# Designing an antibody Fv against a HicB-like antitoxin

The target is a bacterial HicB-like antitoxin domain-containing protein.

Target sequence: MPKSPTGFSLAIEYFREEDGRWLADIAALPGVTAYGRTRKQATAAVQALALRLIADRLEHGETVPGPMNVSFIAA

Starting Fv, numbered sequentially along each chain: VH: QVQLQESGAELVRPGASVKLSCKASGYTFTIYTMNWVKQRPGQGLEWIGNILTYRGIINYNQKFKDKATLTVDKSSNTAYIQLSSPTSEDSAVYYCTRPGAEPEYWGQGTTLTVSA VL: DIQLTQSPALMSASPGEKVTMTCSASSSVYYIYWYQQKPRSSPKPWIYLTSNLESGVPARFSGSGSGTSYSLTISSMEAEDAATYYCQQYQGRRLTFGGGTKLELK

Co-folded model of the target and the binder:
């Protein structure tokens, strides 16, 4: 994972299965893999899984990718 | 604290189906994949397959797709591997593993012996 | 599937020697993981994401590489480093292991 004082990014790799499903995988987070009928659905699924995994690691004191910055902006 | 507790050693006769278990604790079971790895005595590590516990999607190493069946029980946070028609070639230590960067977790291994 | 070929299969080193072993992939991968295994023990995660040491791994260990060519290096051999080392990759939904390099104390 790249070292960053302000954030990190995670690359998504895509594969097409023989049955027509899309697989999206994040190599930097081993085992974070998701399927969708479309590439867009696979992307959303793997992003959601990555966020849940990172949250779970934070809650249980496990290693996470580098520092995160979150801003909330009033509408 | 993450733990993967595997079932105890098994001694079976050829052809008698066997089911090994891996009980997970200390993390949210349905977020992570569970992998199974085989190691014969004095041999290297072989990946059998994994199960994406979130949706129950299974990926097999082609070598094992007719030998192994991977399942999970979400209510007990337990992963299973069932071996059909065991032969002496199936005598090995079977590990379950949960992915992670630091740390990655491995069960203690289950020794399966298939008597001649 | 991506095949990982480890070389050499067997090697020995005297205390203080530099040790280098290799892991070659049949096609490009993003990351390689290394495991140390001693007799009658489960494999221990050793190096993750190619170059990061797992907690408790001595600083004399390092990992490097990219694409299809990766290596594990011990800057100065210690007796406790005698073990079998496996490389692994997680690309896609499938894992593969190298065949292992057995490192013996000379």

All structures and binding effects here are computational predictions, with no experimental measurements behind them.

## Step 1: Light-chain Y31W

Light-chain Y31, in CDR-L1, packs against target A27 and A28. For Y31W, predicted binding to the target is much lower. The variant cannot be placed reliably, so its contacts are unknown; the larger indole may fit poorly against this target loop. The starting design remains the template, the best design so far.

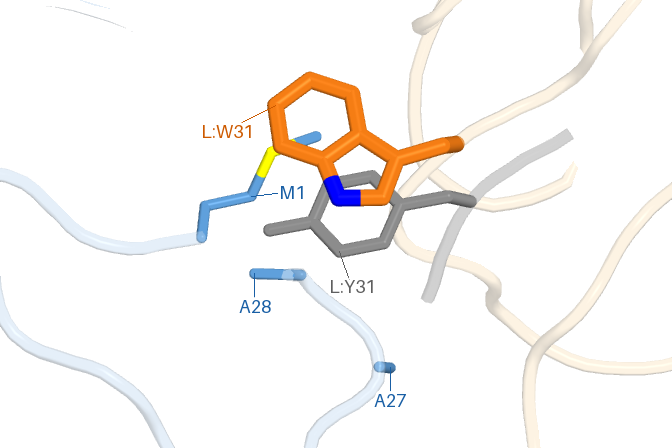
Light-chain Y31W near target A27 and A28, with the old side chain gray, the new one orange and target residues blue. In every panel, a dashed line is a polar contact in that particular model; only those that persist from model to model count as bonds in the text.

## Step 2: Heavy-chain T28V

Heavy-chain T28, in CDR-H1, hydrogen-bonds to D56 on a target helix. The T28V variant is predicted to lose affinity and is set aside. Its position on the target is uncertain. Valine has threonine's shape but lacks the hydroxyl, which suggests that the hydrogen bond matters.

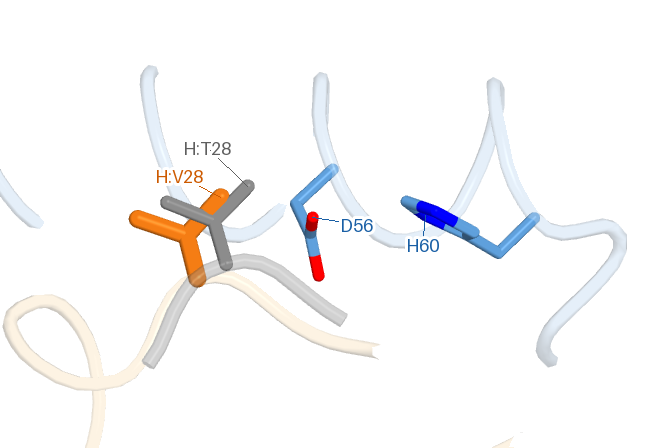
Heavy-chain T28V with target D56 and H60.

## Step 3: Heavy-chain Y27P

Heavy-chain Y27, also in CDR-H1, only grazes target D56, H60 and E62. With the template as the baseline, Y27P sharply lowers predicted affinity and is dropped. No dependable binding geometry emerges. Such light contacts hardly explain the loss, but proline removes an aromatic ring and restricts the backbone, possibly distorting the loop.

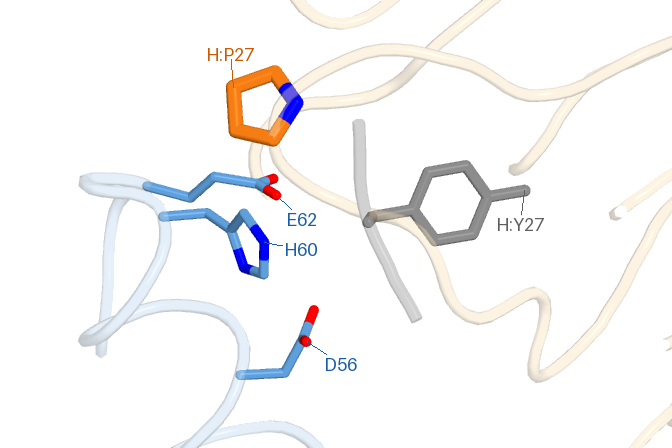
Heavy-chain Y27P, overlaid on the template's pose, with target D56, H60 and E62.

## Step 4: Heavy-chain R55Y

Heavy-chain R55, in CDR-H2, makes no lasting contact with the target. R55Y leaves the Fv a stronger predicted binder, and this variant becomes the template.

The tyrosine packs on target A34. Heavy-chain Y32 gains packing on target D56, while heavy-chain T33 and Y54 form hydrogen bonds to the target's G31 backbone and R52, respectively. Heavy-chain E102 loses its bond to target T63. An aromatic ring probably suits this largely nonpolar patch better than a flexible, charged chain.

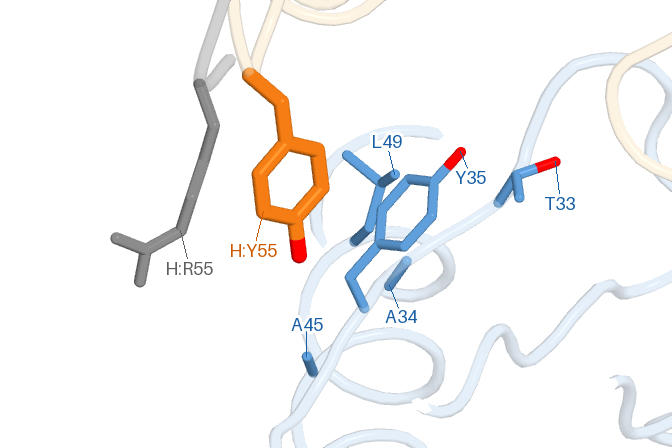
Heavy-chain R55Y with target A34, Y35, A45 and L49.

## Step 5: Heavy-chain G26P and Y54F, light-chain G92N

Heavy-chain G26 brushes target H60 and E62, and heavy-chain Y54 packs on target L49 and R52, hydrogen-bonding to the latter. Light-chain G92 bonds through its backbone to target D25. For these substitutions together, predicted binding is lower, and none is kept.

Neither P26 nor F54 holds a target contact, and N92 trades the D25 bond for packing on target F15. Heavy-chain T28 also loses a backbone bond to target D56. New contacts from heavy-chain Y55 and E102 to target Y35 and T63 apparently do not compensate, though no single substitution can be blamed.

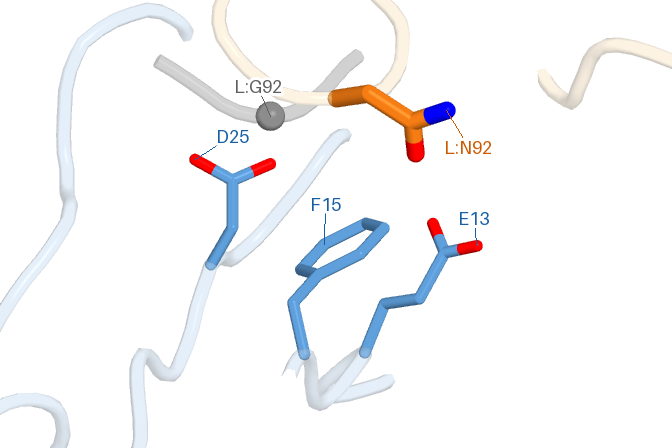
Light-chain G92N with target E13, F15 and D25.

## Step 6: Heavy-chain P103S

Heavy-chain P103, in CDR-H3, lies at the edge of contact with target E62 and T63. The P103S variant is expected to gain affinity and becomes the template.

Serine packs against target R57 and hydrogen-bonds to E62, which also gains packing from heavy-chain framework residue V2. Proline cannot donate a hydrogen bond, so a small donor plausibly suits this charged surface better.

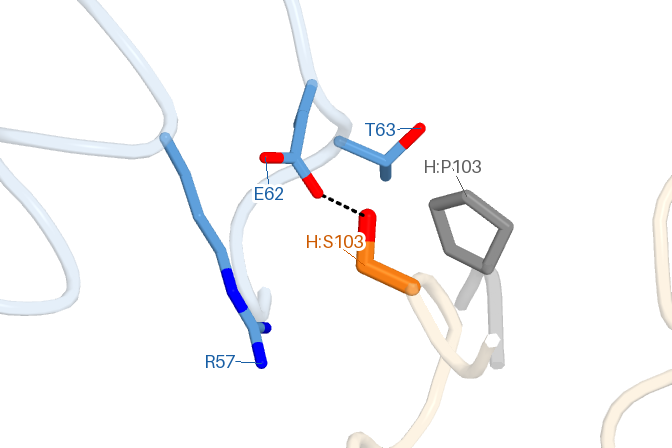
Heavy-chain P103S with target R57, E62 and T63.

## Step 7: Heavy-chain I31L

Heavy-chain I31, in CDR-H1, rests against target R52 and D56. Relative to the template, I31L keeps predicted affinity near baseline, so isoleucine stays.

Leucine touches the same two residues. Heavy-chain S103 gains packing on target E62, and heavy-chain Y54 loses packing on target R52. Either aliphatic isomer seems able to cover this part of the helix.

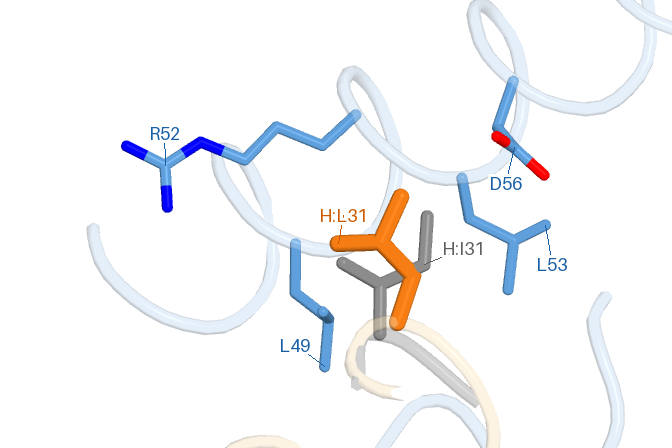
Heavy-chain I31L with target L49, R52, L53 and D56.

## Step 8: Heavy-chain G26D, light-chain Q91K and R93G

Heavy-chain G26 skims target H60 and E62. In light-chain CDR-L3, Q91 packs on and hydrogen-bonds to target E13, while R93 forms a salt bridge with target E17 and packs on L23. Together, the substitutions leave the Fv a stronger predicted binder, and all three enter the template.

K91 forms a salt bridge with target E13 and packs on F15. G93 gives up the arginine's contacts and only brushes target D25 and T33, while D26 grazes target H60. Lysine beside an acidic strand residue is a plausible benefit, but the gain belongs to the group.

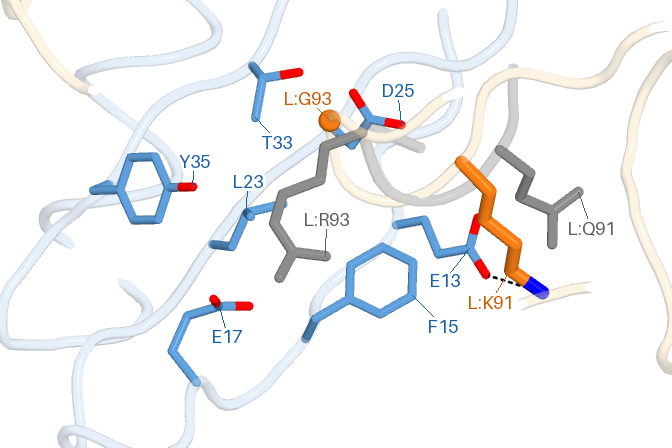
Light-chain Q91K and R93G with target E13, F15, E17, L23 and D25.

## Step 9: Heavy-chain Y54L

Heavy-chain Y54, in CDR-H2, packs on target L49 and R52 and hydrogen-bonds to R52. For Y54L, predicted binding is about steady, and the template is unchanged. Leucine scarcely reaches either residue, suggesting that the tyrosine's contacts contribute little overall.

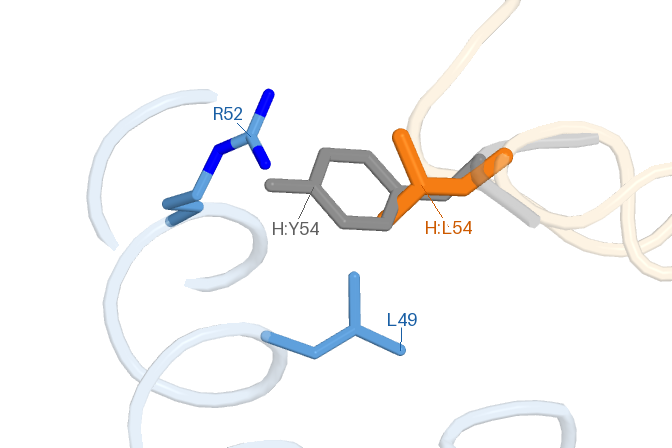
Heavy-chain Y54L with target L49 and R52.

## Step 10: Heavy-chain P99D

Heavy-chain P99, in CDR-H3, packs on the target loop at P30 and G31. The P99D variant is predicted to gain affinity and becomes the template.

Aspartate keeps the same partners, so local contacts do not explain the gain. Elsewhere, heavy-chain L52 leaves target T33 and Y35 and joins heavy-chain I31 in packing on target L49. Heavy-chain Y55 gains a hydrogen bond to the target's A45 backbone. Replacing proline may let the heavy chain settle more closely against the helix.

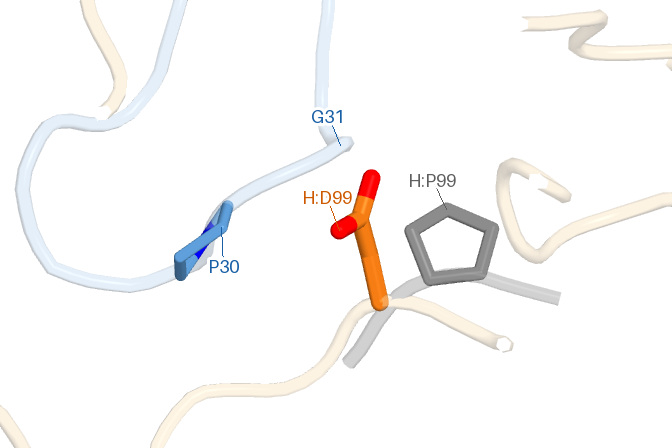
Heavy-chain P99D with target P30 and G31.

## Step 11: Light-chain Y30E, L49W and N52Q

Light-chain Y30, in CDR-L1, packs on target E13 and A27. In CDR-L2, L49 packs on target A28, and N52 has no persistent contact. Against the template, the three substitutions lower predicted affinity and are discarded.

W49 packs on target F8, A28 and P65 and bonds to the A28 backbone, and light-chain Y33 gains a bond to the target's A27 backbone. Q52 remains out of contact. E30 still touches target A27 but places a negative charge beside E13. Repulsion may outweigh the added contacts, although the individual effects cannot be separated.

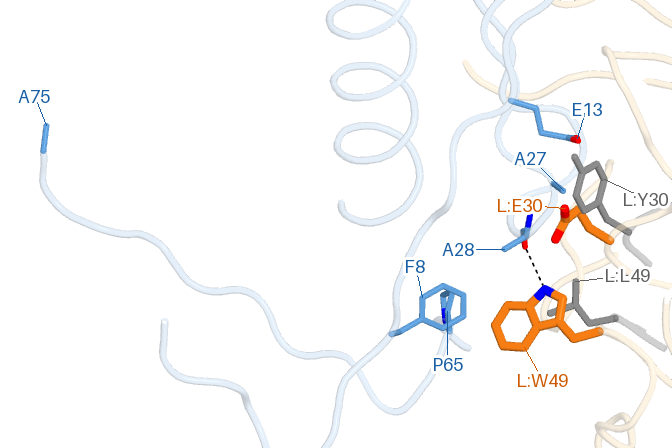
Light-chain Y30E and L49W with target F8, E13, A27, A28 and P65.

## Step 12: Heavy-chain Y32W

Heavy-chain Y32, in CDR-H1, packs on target L53, D56 and R57 and hydrogen-bonds to D56. Y32W leaves the Fv a weaker predicted binder, so tyrosine stays.

Tryptophan keeps these contacts except the packing on D56. Heavy-chain I31 and L52 lose target L49, and heavy-chain Y55 loses its bond to target A45, while new contacts form at target T33 and E62. The bulkier ring may undo the fit against the helix seen in step 10.

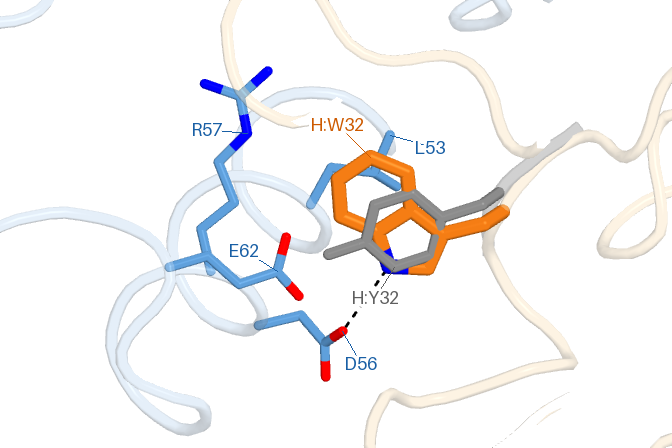
Heavy-chain Y32W with target L53, D56, R57 and E62.

## Step 13: Heavy-chain E102T

Heavy-chain E102, in CDR-H3, makes only marginal contact with target T63. For E102T, predicted binding is much lower, and glutamate is retained.

Threonine packs on T63 and bonds to its backbone, and heavy-chain L52 and light-chain Y90 gain contacts with target T33. However, heavy-chain I31 and L52 again lose target L49, and heavy-chain Y55 loses packing on target A45. This shift may contribute, but the contacts do not account for so large a drop.

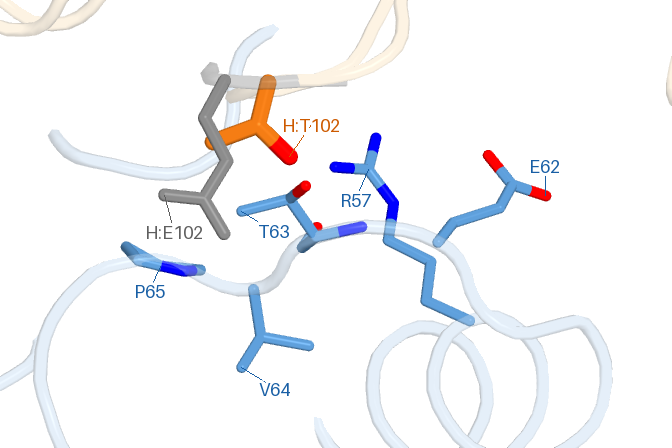
Heavy-chain E102T with target R57, E62, T63 and P65.

## Step 14: Heavy-chain G100K

Heavy-chain G100, in CDR-H3, lightly touches target P30 and R57. The G100K variant is expected to lose affinity and is not kept. Lysine makes the same faint contacts, which leaves the result unexplained. Positive charge near target R57 or the loss of glycine's flexibility could be responsible.

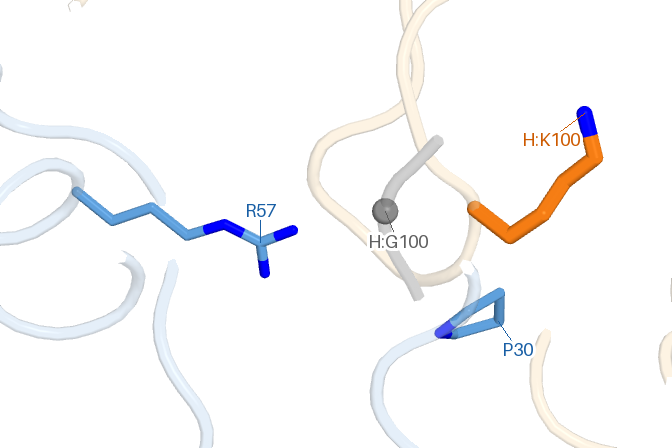
Heavy-chain G100K with target P30 and R57.

## Step 15: Heavy-chain I31N

Heavy-chain I31 now packs on target L49, R52, L53 and D56. Compared with the template, I31N greatly lowers predicted affinity and is rejected. The model finds no reliable placement for the variant. Since leucine was tolerated in step 7, this position probably needs nonpolar bulk, which asparagine's polar amide cannot supply.

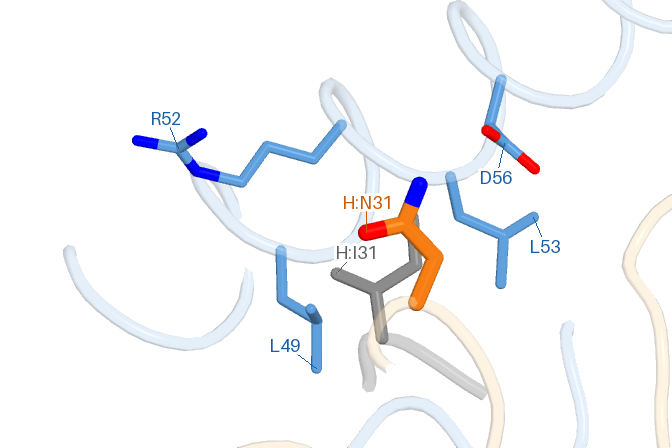
Heavy-chain I31N, overlaid on the template's pose, with target L49, R52, L53 and D56.

## Step 16: Heavy-chain Y54F

Heavy-chain Y54 still packs on target L49 and R52 and hydrogen-bonds to R52. Y54F leaves the Fv an about equally good predicted binder, and the template stands.

Phenylalanine keeps the packing without the hydrogen bond. As in step 9, the hydroxyl appears dispensable. This suggests that the loss in step 5 involved the other two substitutions, although that template was different.

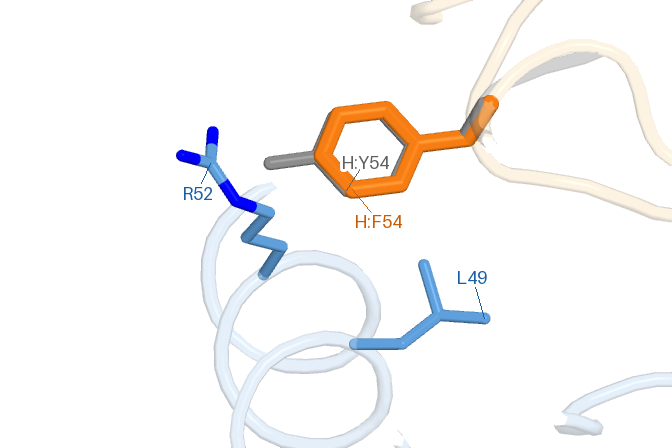
Heavy-chain Y54F with target L49 and R52.

## The resulting design

The best design is the template from step 10, carrying heavy-chain G26D, R55Y, P99D and P103S and light-chain Q91K and R93G. It has a confidently modelled interface and is predicted to bind far better than the starting Fv.

Final sequence: VH: QVQLQESGAELVRPGASVKLSCKASDYTFTIYTMNWVKQRPGQGLEWIGNILTYYGIINYNQKFKDKATLTVDKSSNTAYIQLSSPTSEDSAVYYCTRDGAESEYWGQGTTLTVSA VL: DIQLTQSPALMSASPGEKVTMTCSASSSVYYIYWYQQKPRSSPKPWIYLTSNLESGVPARFSGSGSGTSYSLTISSMEAEDAATYYCQQYKGGRLTFGGGTKLELK

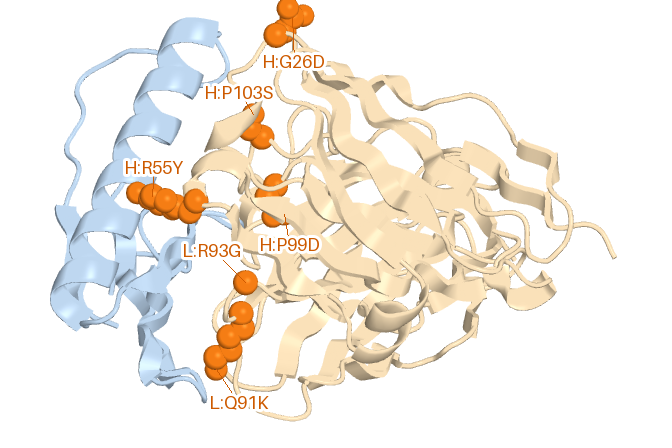
The final complex, with the target pale blue, the Fv pale orange and side chains that differ from the start shown as orange spheres.

## What the predictions favor

The target helix bearing L49, R52, L53, D56 and R57 appears central. Against it, the predictions favor a hydroxyl at heavy-chain 28, an aliphatic side chain at 31, and tyrosine over tryptophan at 32. Tyrosine at heavy-chain 55 covers target A34, A45 and L49, while neighboring position 54 accepts tyrosine, phenylalanine or leucine.

In heavy-chain CDR-H3, they favor aspartate over proline at 99, beside target P30 and G31, and a small hydrogen-bond donor at 103, facing target E62. G100 and E102 are best retained despite their sparse contacts.

Light-chain tyrosines 30, 31, 33 and 90 cover the target loop from A27 to G31, and light-chain G92 bonds to target D25. Light-chain K91, which packs on target F15 in the final model, and G93 are favored only as a group with heavy-chain D26.

The predictions argue against proline at heavy-chain 27, a polar amide at heavy-chain 31 and tryptophan at light-chain 31. More tentatively, they discourage placing like charges beside target E13 or R57, or gaining peripheral contacts at the cost of packing on target L49.